The target was the DUF2218 domain-containing protein from Chitinimonas taiwanensis.

Target sequence: MIECHTTVHTKRAAQFLFKLCKHFARKIPVDFDAQQGVAHFPFGIGRLYADDATLRLEAAAADPALLARVCQVLEDHLQLMRRAENAALDWQPRQP

Starting antibody Fv, with VH and VL each numbered sequentially: VH: QVQLVQSGAEVAKPGTSVKLSCKASGYTFNSFLIQWVKQRPGQGLEWIGTIYHKQGLTGYAQKFQGKATLTADKSSKTVYMHLSSLASEDSAVYYCARDSPFGLDLLAYWGQGTSVTVSS VL: DIVMTQSHLSMSTSLGDPVSITCKASQDVGKYLAWYQQKPGQSPRRLIYSASSRDIGVPDRFTGSGAGTDFTFTISSVQAEDLAVYYCQQDLNSPLTFGGGTKLEIK

Folding the sequences together gives this model.
Amino acid sequence: MIECHTTVHTKRAAQFLFKLCKHFARKIPVDFDAQQGVAHFPFGIGRLYADDATLRLEAAAADPALLARVCQVLEDHLQLMRRAENAALDWQPRQP
Amino acid sequence: QVQLVQSGAEVAKPGTSVKLSCKASGYTFNSFLIQWVKQRPGQGLEWIGTIYHKQGLTGYAQKFQGKATLTADKSSKTVYMHLSSLASEDSAVYYCARDSPFGLDLLAYWGQGTSVTVSS
Amino acid sequence: DIVMTQSHLSMSTSLGDPVSITCKASQDVGKYLAWYQQKPGQSPRRLIYSASSRDIGVPDRFTGSGAGTDFTFTISSVQAEDLAVYYCQQDLNSPLTFGGGTKLEIK
């Protein structure tokens, strides 16, 4: 197994971890709680670790092409979750 | 709409090199995975390798180790394939293809292909 | 490497008839199999992913089935525009591998 990792600085790490793991669990086996998760992709393994200030993502796979795939899947889905949180709109009624 | 636009046809002499490009346009995230595929005239499809452009991570089929080199320019959303030491068996159409946004699948969207002809 | 075998190099059929194309994997690929259509002079187009899921805009007459090592691609009623070569491809393991293709001819 070869590995790569990244660390995201955010106060919402546990929230993002939970959303990612819940999303992946619809399609693949995922074991997770509020602080850590393991996603069992058919092509590799994704690990997530959250504390108060950081979300750490780790990827592992059998070769470089599969590793690139796991890293891309984790980052792509995290960016979706981050955009959804950042894109939450506050619609105001028109003032009479 | 996701679109992949590839560079134009190449004619090259044996022993030289070429650099092909594949540019993503339309609705795309900065995180995409590009596969490169070779098709010789009248032949089937052969996978060359993968690049995750945002992180510069690459992986190659054993047959293309040393033949193909994948690189990326994140600012232009462009990936490149460098083919070295060209020979007649390198004459082919080369495709780039990418995954579905937010999917686990591969090769969802294909470029139009770039023809490379190696002739003396 | 996972070898993908399409046993028929070509098949002939009549307009409106059903046709099925088979694909065998040398190893269990689960449902990580896709089917591509390549019309003359064009790029491949993915029709089916995950063995049985149709891509957006793919007509209902195209279906895929199977899991593990044995897969089938079916056109329920062949149309003139279905003249193409059809490839299966596994995307579970590296290297990604394609079947040799099956050319559909309409007679």

All structures and binding changes described here were computed predictions, with nothing measured in the lab.

## Step 1: VH 30 and 59, VL 91 and 94

VH N30V and G59L were combined with VL D91W and S94T. VH N30 had grazed target R83, and VH G59 target P64 and A65. The VL D91 backbone had hydrogen-bonded to target R69, while VL S94 bonded to target D63 and lay against L66. The model said the set greatly weakened the interface. It gave no reliable complex, so no single replacement could be blamed, and the starting design remained the template.

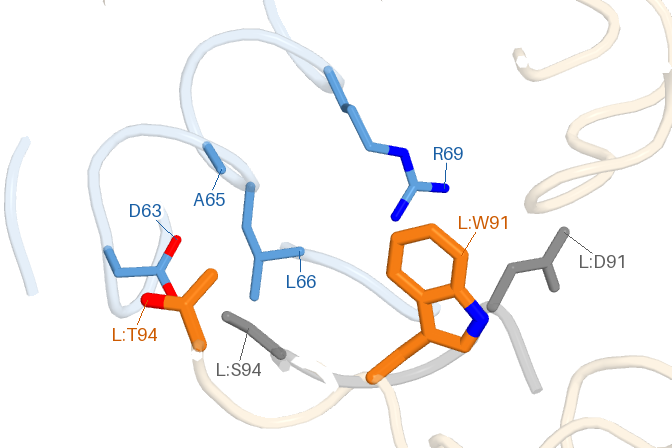
VL S94T and D91W near target D63, A65, L66 and R69, with old side chains gray, new ones orange and target residues blue. These views use one predicted model apiece and draw its polar contacts as dashes; the text counts only contacts that most of the models share.

## Step 2: VH 32 and 52

VH F32Y added a hydroxyl to a ring that skimmed target Q72. VH Y52F removed one from a residue that covered target C71, Q72 and E75 and hydrogen-bonded to E75. As modeled, the pair appeared to impair binding severely and was dropped. No dependable pose emerged. Losing the bond to E75 was a plausible cause, though Y52F was not tested alone.

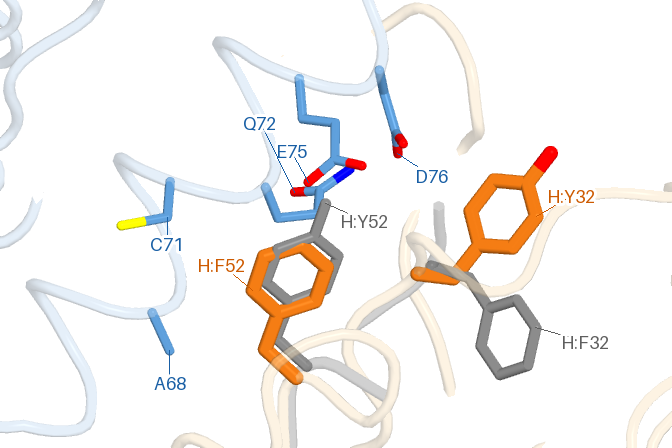
VH Y52F and F32Y with target C71, Q72 and E75.

## Step 3: VH 33

VH L33A shortened a CDR-H1 leucine that rested on target A68, R69 and Q72. In this model, it left the binder far worse at binding, and the template kept leucine. The complex could not be placed with confidence. Alanine probably left a gap over the target helix that the leucine had filled.

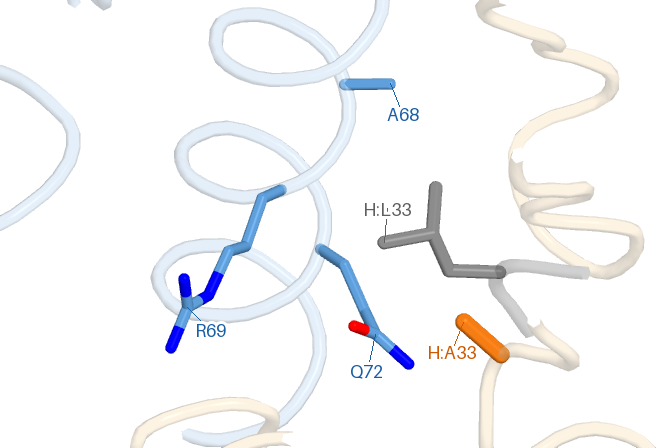
VH L33A facing target A68, R69 and Q72.

## Step 4: VH 59

VH G59L was tried alone, at the CDR-H2 glycine just within reach of target P64 and A65. Predicted affinity fell far below the template's, and glycine stayed. Again there was no trustworthy pose. The helix may have come too close to admit a leucine, and this replacement could by itself have accounted for step 1.

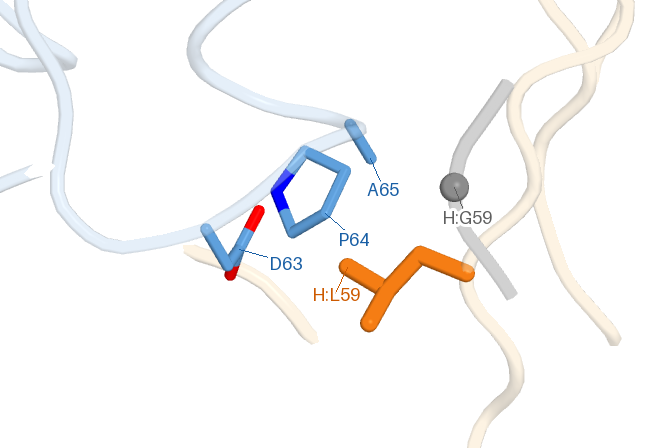
VH G59L beside target D63, P64 and A65.

## Step 5: VH 104

VH L104F enlarged a CDR-H3 residue that lay against target K27, F41 and V73, with a backbone hydrogen bond to R69. The model said it strengthened the interface, and the variant became the template. Phenylalanine kept those contacts and also reached target F24, I28 and F43. The ring likely filled this largely hydrophobic, aromatic pocket more completely than leucine had.

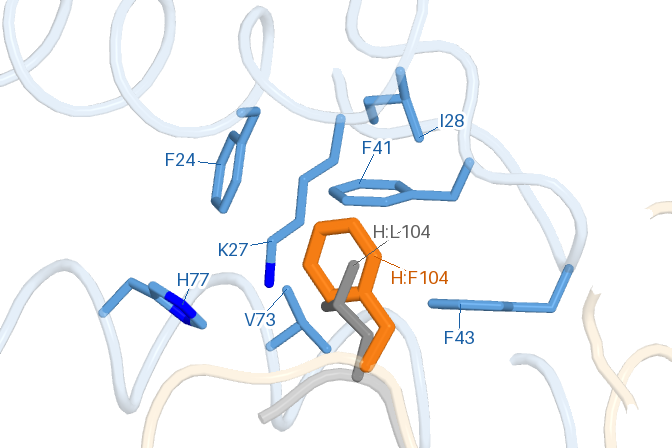
VH L104F among target F24, K27, I28, F41, F43 and V73.

## Step 6: VH 29, 33 and 52, VL 94

VH F29L, L33Y and Y52N were made with VL S94Q. VH F29 had brushed target L80, and VH L33 had sat on target A68, R69 and Q72. VH Y52 had spanned target C71, Q72, E75 and D76, bonding to both acids, while VL S94 met target D63 and L66. Modeled together, the replacements appeared to impair binding badly and were discarded. No credible complex formed. Crowding at VH 33 or loss of the ring and its reach at VH 52 were possible causes, but neither was isolated.

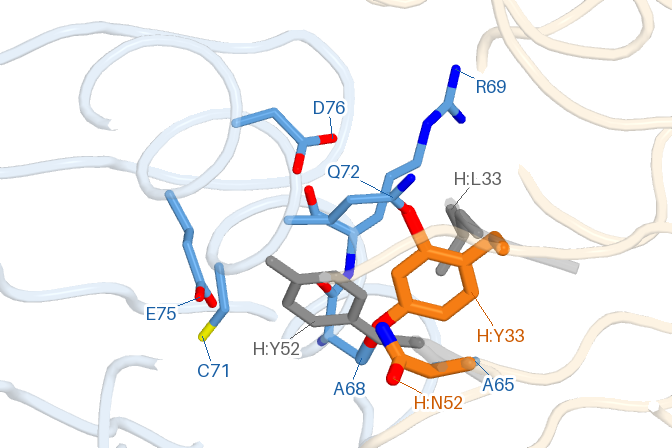
VH L33Y and Y52N along target A68, R69, C71, Q72, E75 and D76.

## Step 7: VH 30 and 104, VL 32 and 93

This step combined VH N30D and F104W with VL Y32G and N93W. VH F104 had occupied the pocket around target F24, F41 and F43, and VL Y32 had leaned on target P42. VH N30 and VL N93 had only grazed target N86 and L66, respectively. In this model, the binder came out worse at binding, so the template stood.

Tryptophan touched the same pocket residues as phenylalanine, VH D30 skimmed target R83, and neither new VL residue held a steady contact. VL D91 gained a salt bridge to target R69, and a hydrogen bond to target D76 passed from VH Y52 to the VH F102 backbone. Uncovering target P42 may have contributed to the decline.

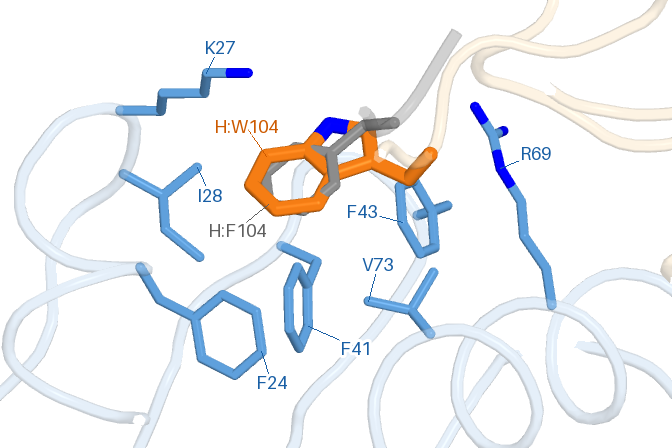
VH F104W among target F24, K27, I28, F41, F43 and V73.

## Step 8: VH 99

VH D99W put a large aromatic in place of a CDR-H3 aspartate that hydrogen-bonded to target Q72. Predicted affinity diminished sharply, and the replacement was not kept. The model found no convincing pose. Tryptophan was probably too bulky for this small polar site.

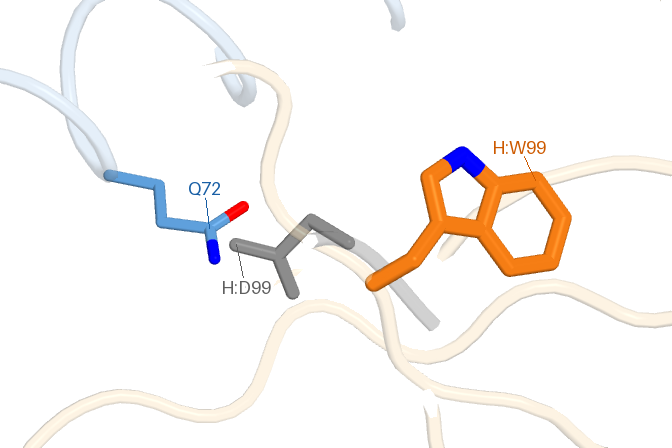
VH D99W next to target Q72.

## Step 9: VH 102

VH F102H changed a CDR-H3 ring that lay on target L80 while its backbone bonded to H77. The model said the interface grew stronger, and histidine entered the template. It retained both interactions and added contact and a hydrogen bond with target D76. VH Y52 lost its bond to that aspartate, but VH S31 now touched it and bonded to target Q72 and Q79. A polar ring seemed to suit this boundary between an acid and a leucine.

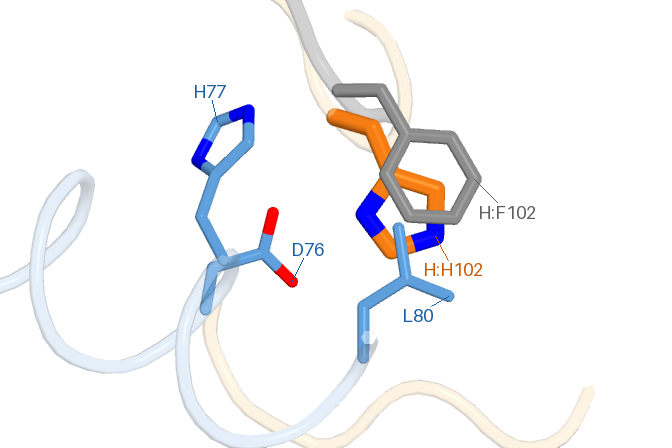
VH F102H with target D76, H77 and L80.

## Step 10: VL 92

VL L92Q made a polar residue of the CDR-L3 leucine resting on target P42. The modeled variant appeared to bind much more poorly and was set aside. Its pose was too uncertain to read. The proline ring offers only a nonpolar surface, which likely suited leucine better than an amide.

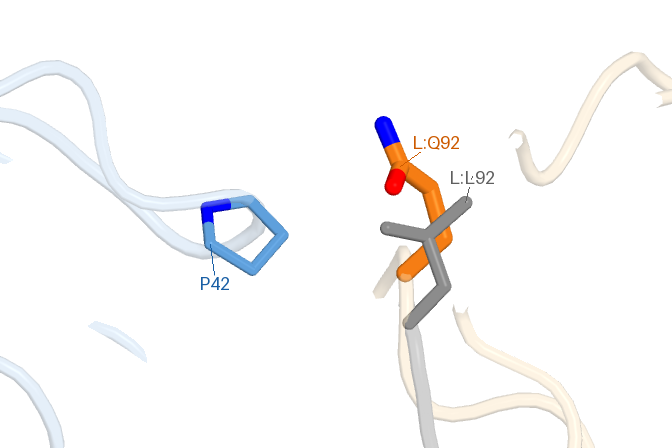
VL L92Q beside target P42.

## Step 11: VH 106

VH L106E placed an acid where a CDR-H3 leucine had lain against target R69. In this model, it left the binder far worse at binding, and leucine was retained. There was no reliable complex to show a salt bridge. The leucine may have been shielding the arginine's hydrocarbon stem, a role that a carboxylate fills poorly.

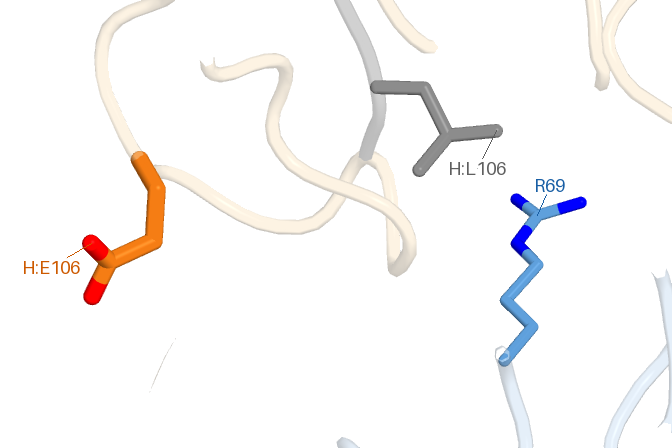
VH L106E, laid onto the template's pose, near target R69.

## Step 12: VH 106 again

VH L106N exchanged the same leucine on target R69 for a neutral amide. Predicted affinity dropped far below that of the template, which was unchanged. Asparagine hardly reached the arginine, although VH F104 picked up target H77. Since charged and neutral polar residues both fared badly, the position seemed to need hydrophobic bulk.

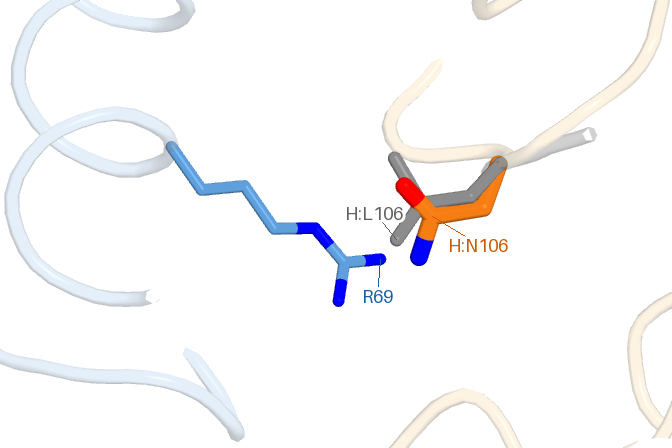
VH L106N near target R69.

## Step 13: VH 57

VH L57Y enlarged a CDR-H2 leucine seated on target A68 and C71. The model said this weakened the interface greatly, and it was not carried forward. No well-defined pose resulted. The small nonpolar patch probably matched a branched aliphatic side chain better than a long, rigid ring.

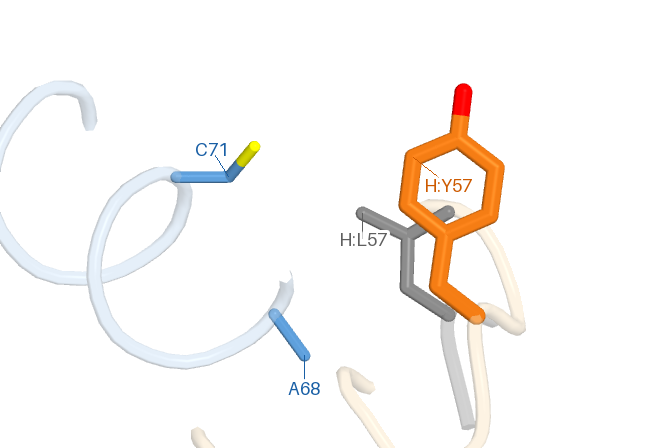
VH L57Y, laid onto the template's pose, by target A68 and C71.

## Step 14: VH 32 and 99

VH F32Y was paired with VH D99N. The phenylalanine had skimmed target Q72, and the aspartate had hydrogen-bonded to it. As modeled, the pair appeared to enhance binding and became the new template.

Both relationships with Q72 persisted, while VH F104 gained target H77 and VH S31 eased off target D76. VH D99 had been close to the like-charged D76 in the starting design, so asparagine may have relieved repulsion while keeping the bond. The two replacements were not separated, but tolerance of VH Y32 here made VH Y52F the likelier problem in step 2.

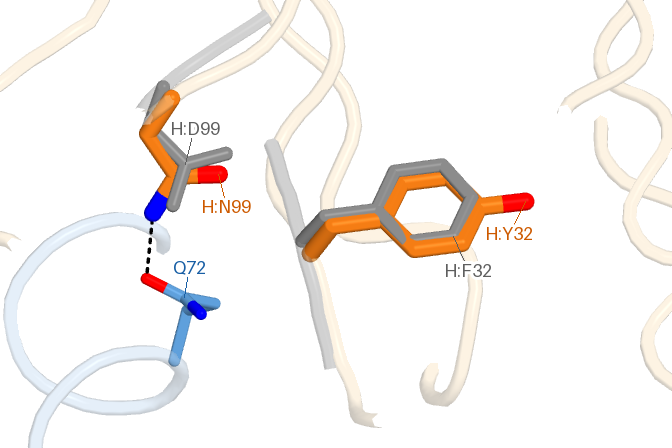
VH D99N and F32Y around target Q72.

## Step 15: VH 53, VL 91

VH H53N changed a residue with no lasting target contact. VL D91N neutralized one that by now held target R69 through both a backbone hydrogen bond and a salt bridge. In this model, the binder appeared about as good at binding as before, and the template was kept.

VH N53 stayed clear of the target, and VL N91 kept only the backbone bond, suggesting that the salt bridge was dispensable. VH L57 gained target L67, while VH Y52 loosened against target E75 and VH H102 and F104 lost interactions with target H77.

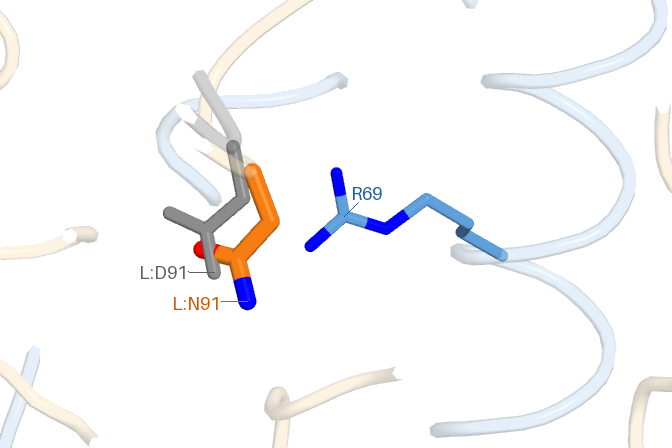
VL D91N next to target R69.

## Step 16: VH 59

VH G59V put a branched side chain on the glycine bordering target P64 and A65. Predicted affinity was greatly diminished, so glycine remained. As with leucine, the model could not settle on a complex. Either space was too tight for these side chains or the binder needed glycine's backbone freedom.

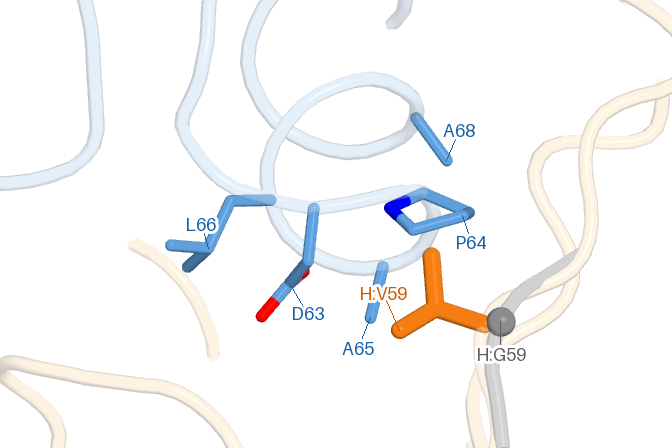
VH G59V, laid onto the template's pose, near target D63, P64, A65, L66 and A68.

## Step 17: VH 32, 54, 57 and 102

VH Y32F, K54F, L57N and H102T were made together. VH Y32 had grazed target Q72, VH K54 had formed a salt bridge with target E75, and VH L57 had covered target A68 and C71. VH H102 had bonded to target D76 and H77 and rested on D76 and L80. The model said the set weakened the interface substantially, and it was rejected.

VH F32 still grazed the glutamine, and VH F54 touched target E75 without the charge pairing. VH N57 no longer reached target C71, and VH T102 kept only backbone bonds to target D76 and H77. These losses probably added up, though their shares were unknown.

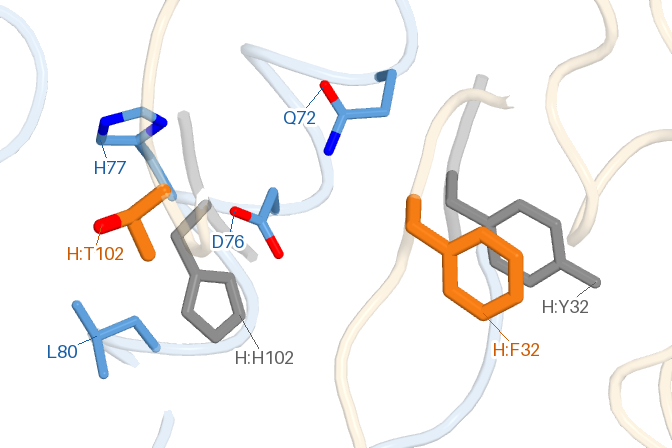
VH H102T and Y32F with target Q72, D76, H77 and L80.

## Step 18: VH 32, 53 and 108, VL 91

VH Y32G, H53N and A108K were combined with VL D91N. VH Y32 had brushed target Q72, VH H53 and A108 had no stable contacts, and VL D91 had its backbone bond and salt bridge to target R69. The modeled combination appeared to enhance binding and was adopted.

VH G32 lay marginally against target Q72 and D76, VH N53 and K108 stayed off the target, and VL N91 kept the backbone bond. VH S31 and Y52 gained hydrogen bonds to target D76, while the VH H102 side chain lost its own. VH S31 also lost its backbone bond to target Q72, and VH F104 its contact with target H77. Step 15 had been neutral, which pointed toward VH Y32G, A108K or their interplay with the other replacements, but the contacts gave no clear explanation.

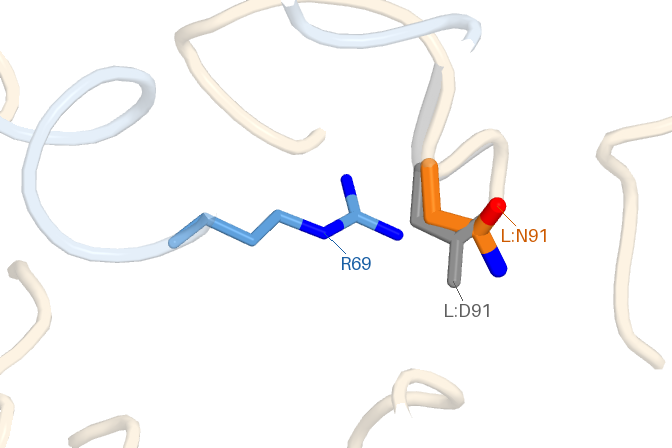
VL D91N beside target R69.

## What the predictions favored

The step 18 design was the best overall, with a confidently modeled interface and predicted binding far better than at the start. It carried VH F32G, H53N, D99N, F102H, L104F and A108K, and VL D91N.

Final sequence: VH: QVQLVQSGAEVAKPGTSVKLSCKASGYTFNSGLIQWVKQRPGQGLEWIGTIYNKQGLTGYAQKFQGKATLTADKSSKTVYMHLSSLASEDSAVYYCARNSPHGFDLLKYWGQGTSVTVSS VL: DIVMTQSHLSMSTSLGDPVSITCKASQDVGKYLAWYQQKPGQSPRRLIYSASSRDIGVPDRFTGSGAGTDFTFTISSVQAEDLAVYYCQQNLNSPLTFGGGTKLEIK

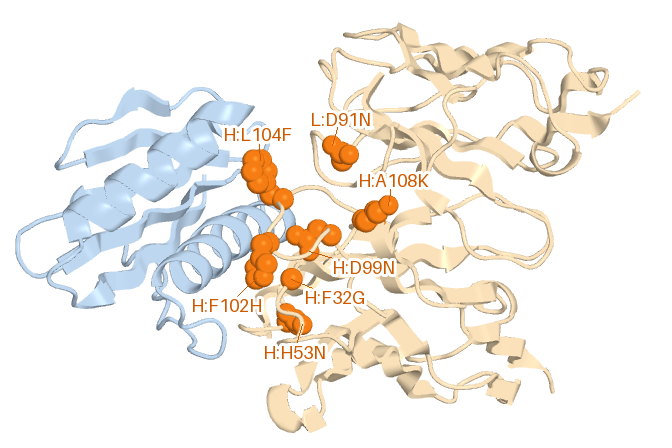
The final complex, with the target pale blue, the binder pale orange and side chains that differ from the start as orange spheres.

The predictions favored close nonpolar cover along the target helix from A65 to Q72. VH W47 and T50 lay on A65, and leucines at VH 33, 57 and 106 covered A68, R69 and C71, with glycine retained at VH 59. The pocket of target F24, K27, F41, F43 and V73 preferred phenylalanine over leucine at VH 104. Target P42 was held by VL L92 and Y32, and target D63 and L66 by VL S94.

Around target Q72, E75 and D76, the favored designs offered hydrogen-bond donors: VH S31, Y52, K54, Q55 and N99. In the final model, VH K54 formed a salt bridge with target D76 and, with VH Q55, bonded to the backbone of the target's E85–L89 loop. Histidine suited VH 102, beside target H77 and L80.

The predictions argued against bulk at VH 59 or 99, tyrosine at VH 57, alanine at VH 33, and polar residues at VH 106 or VL 92. Less directly, they also argued against giving up the tyrosine at VH 52.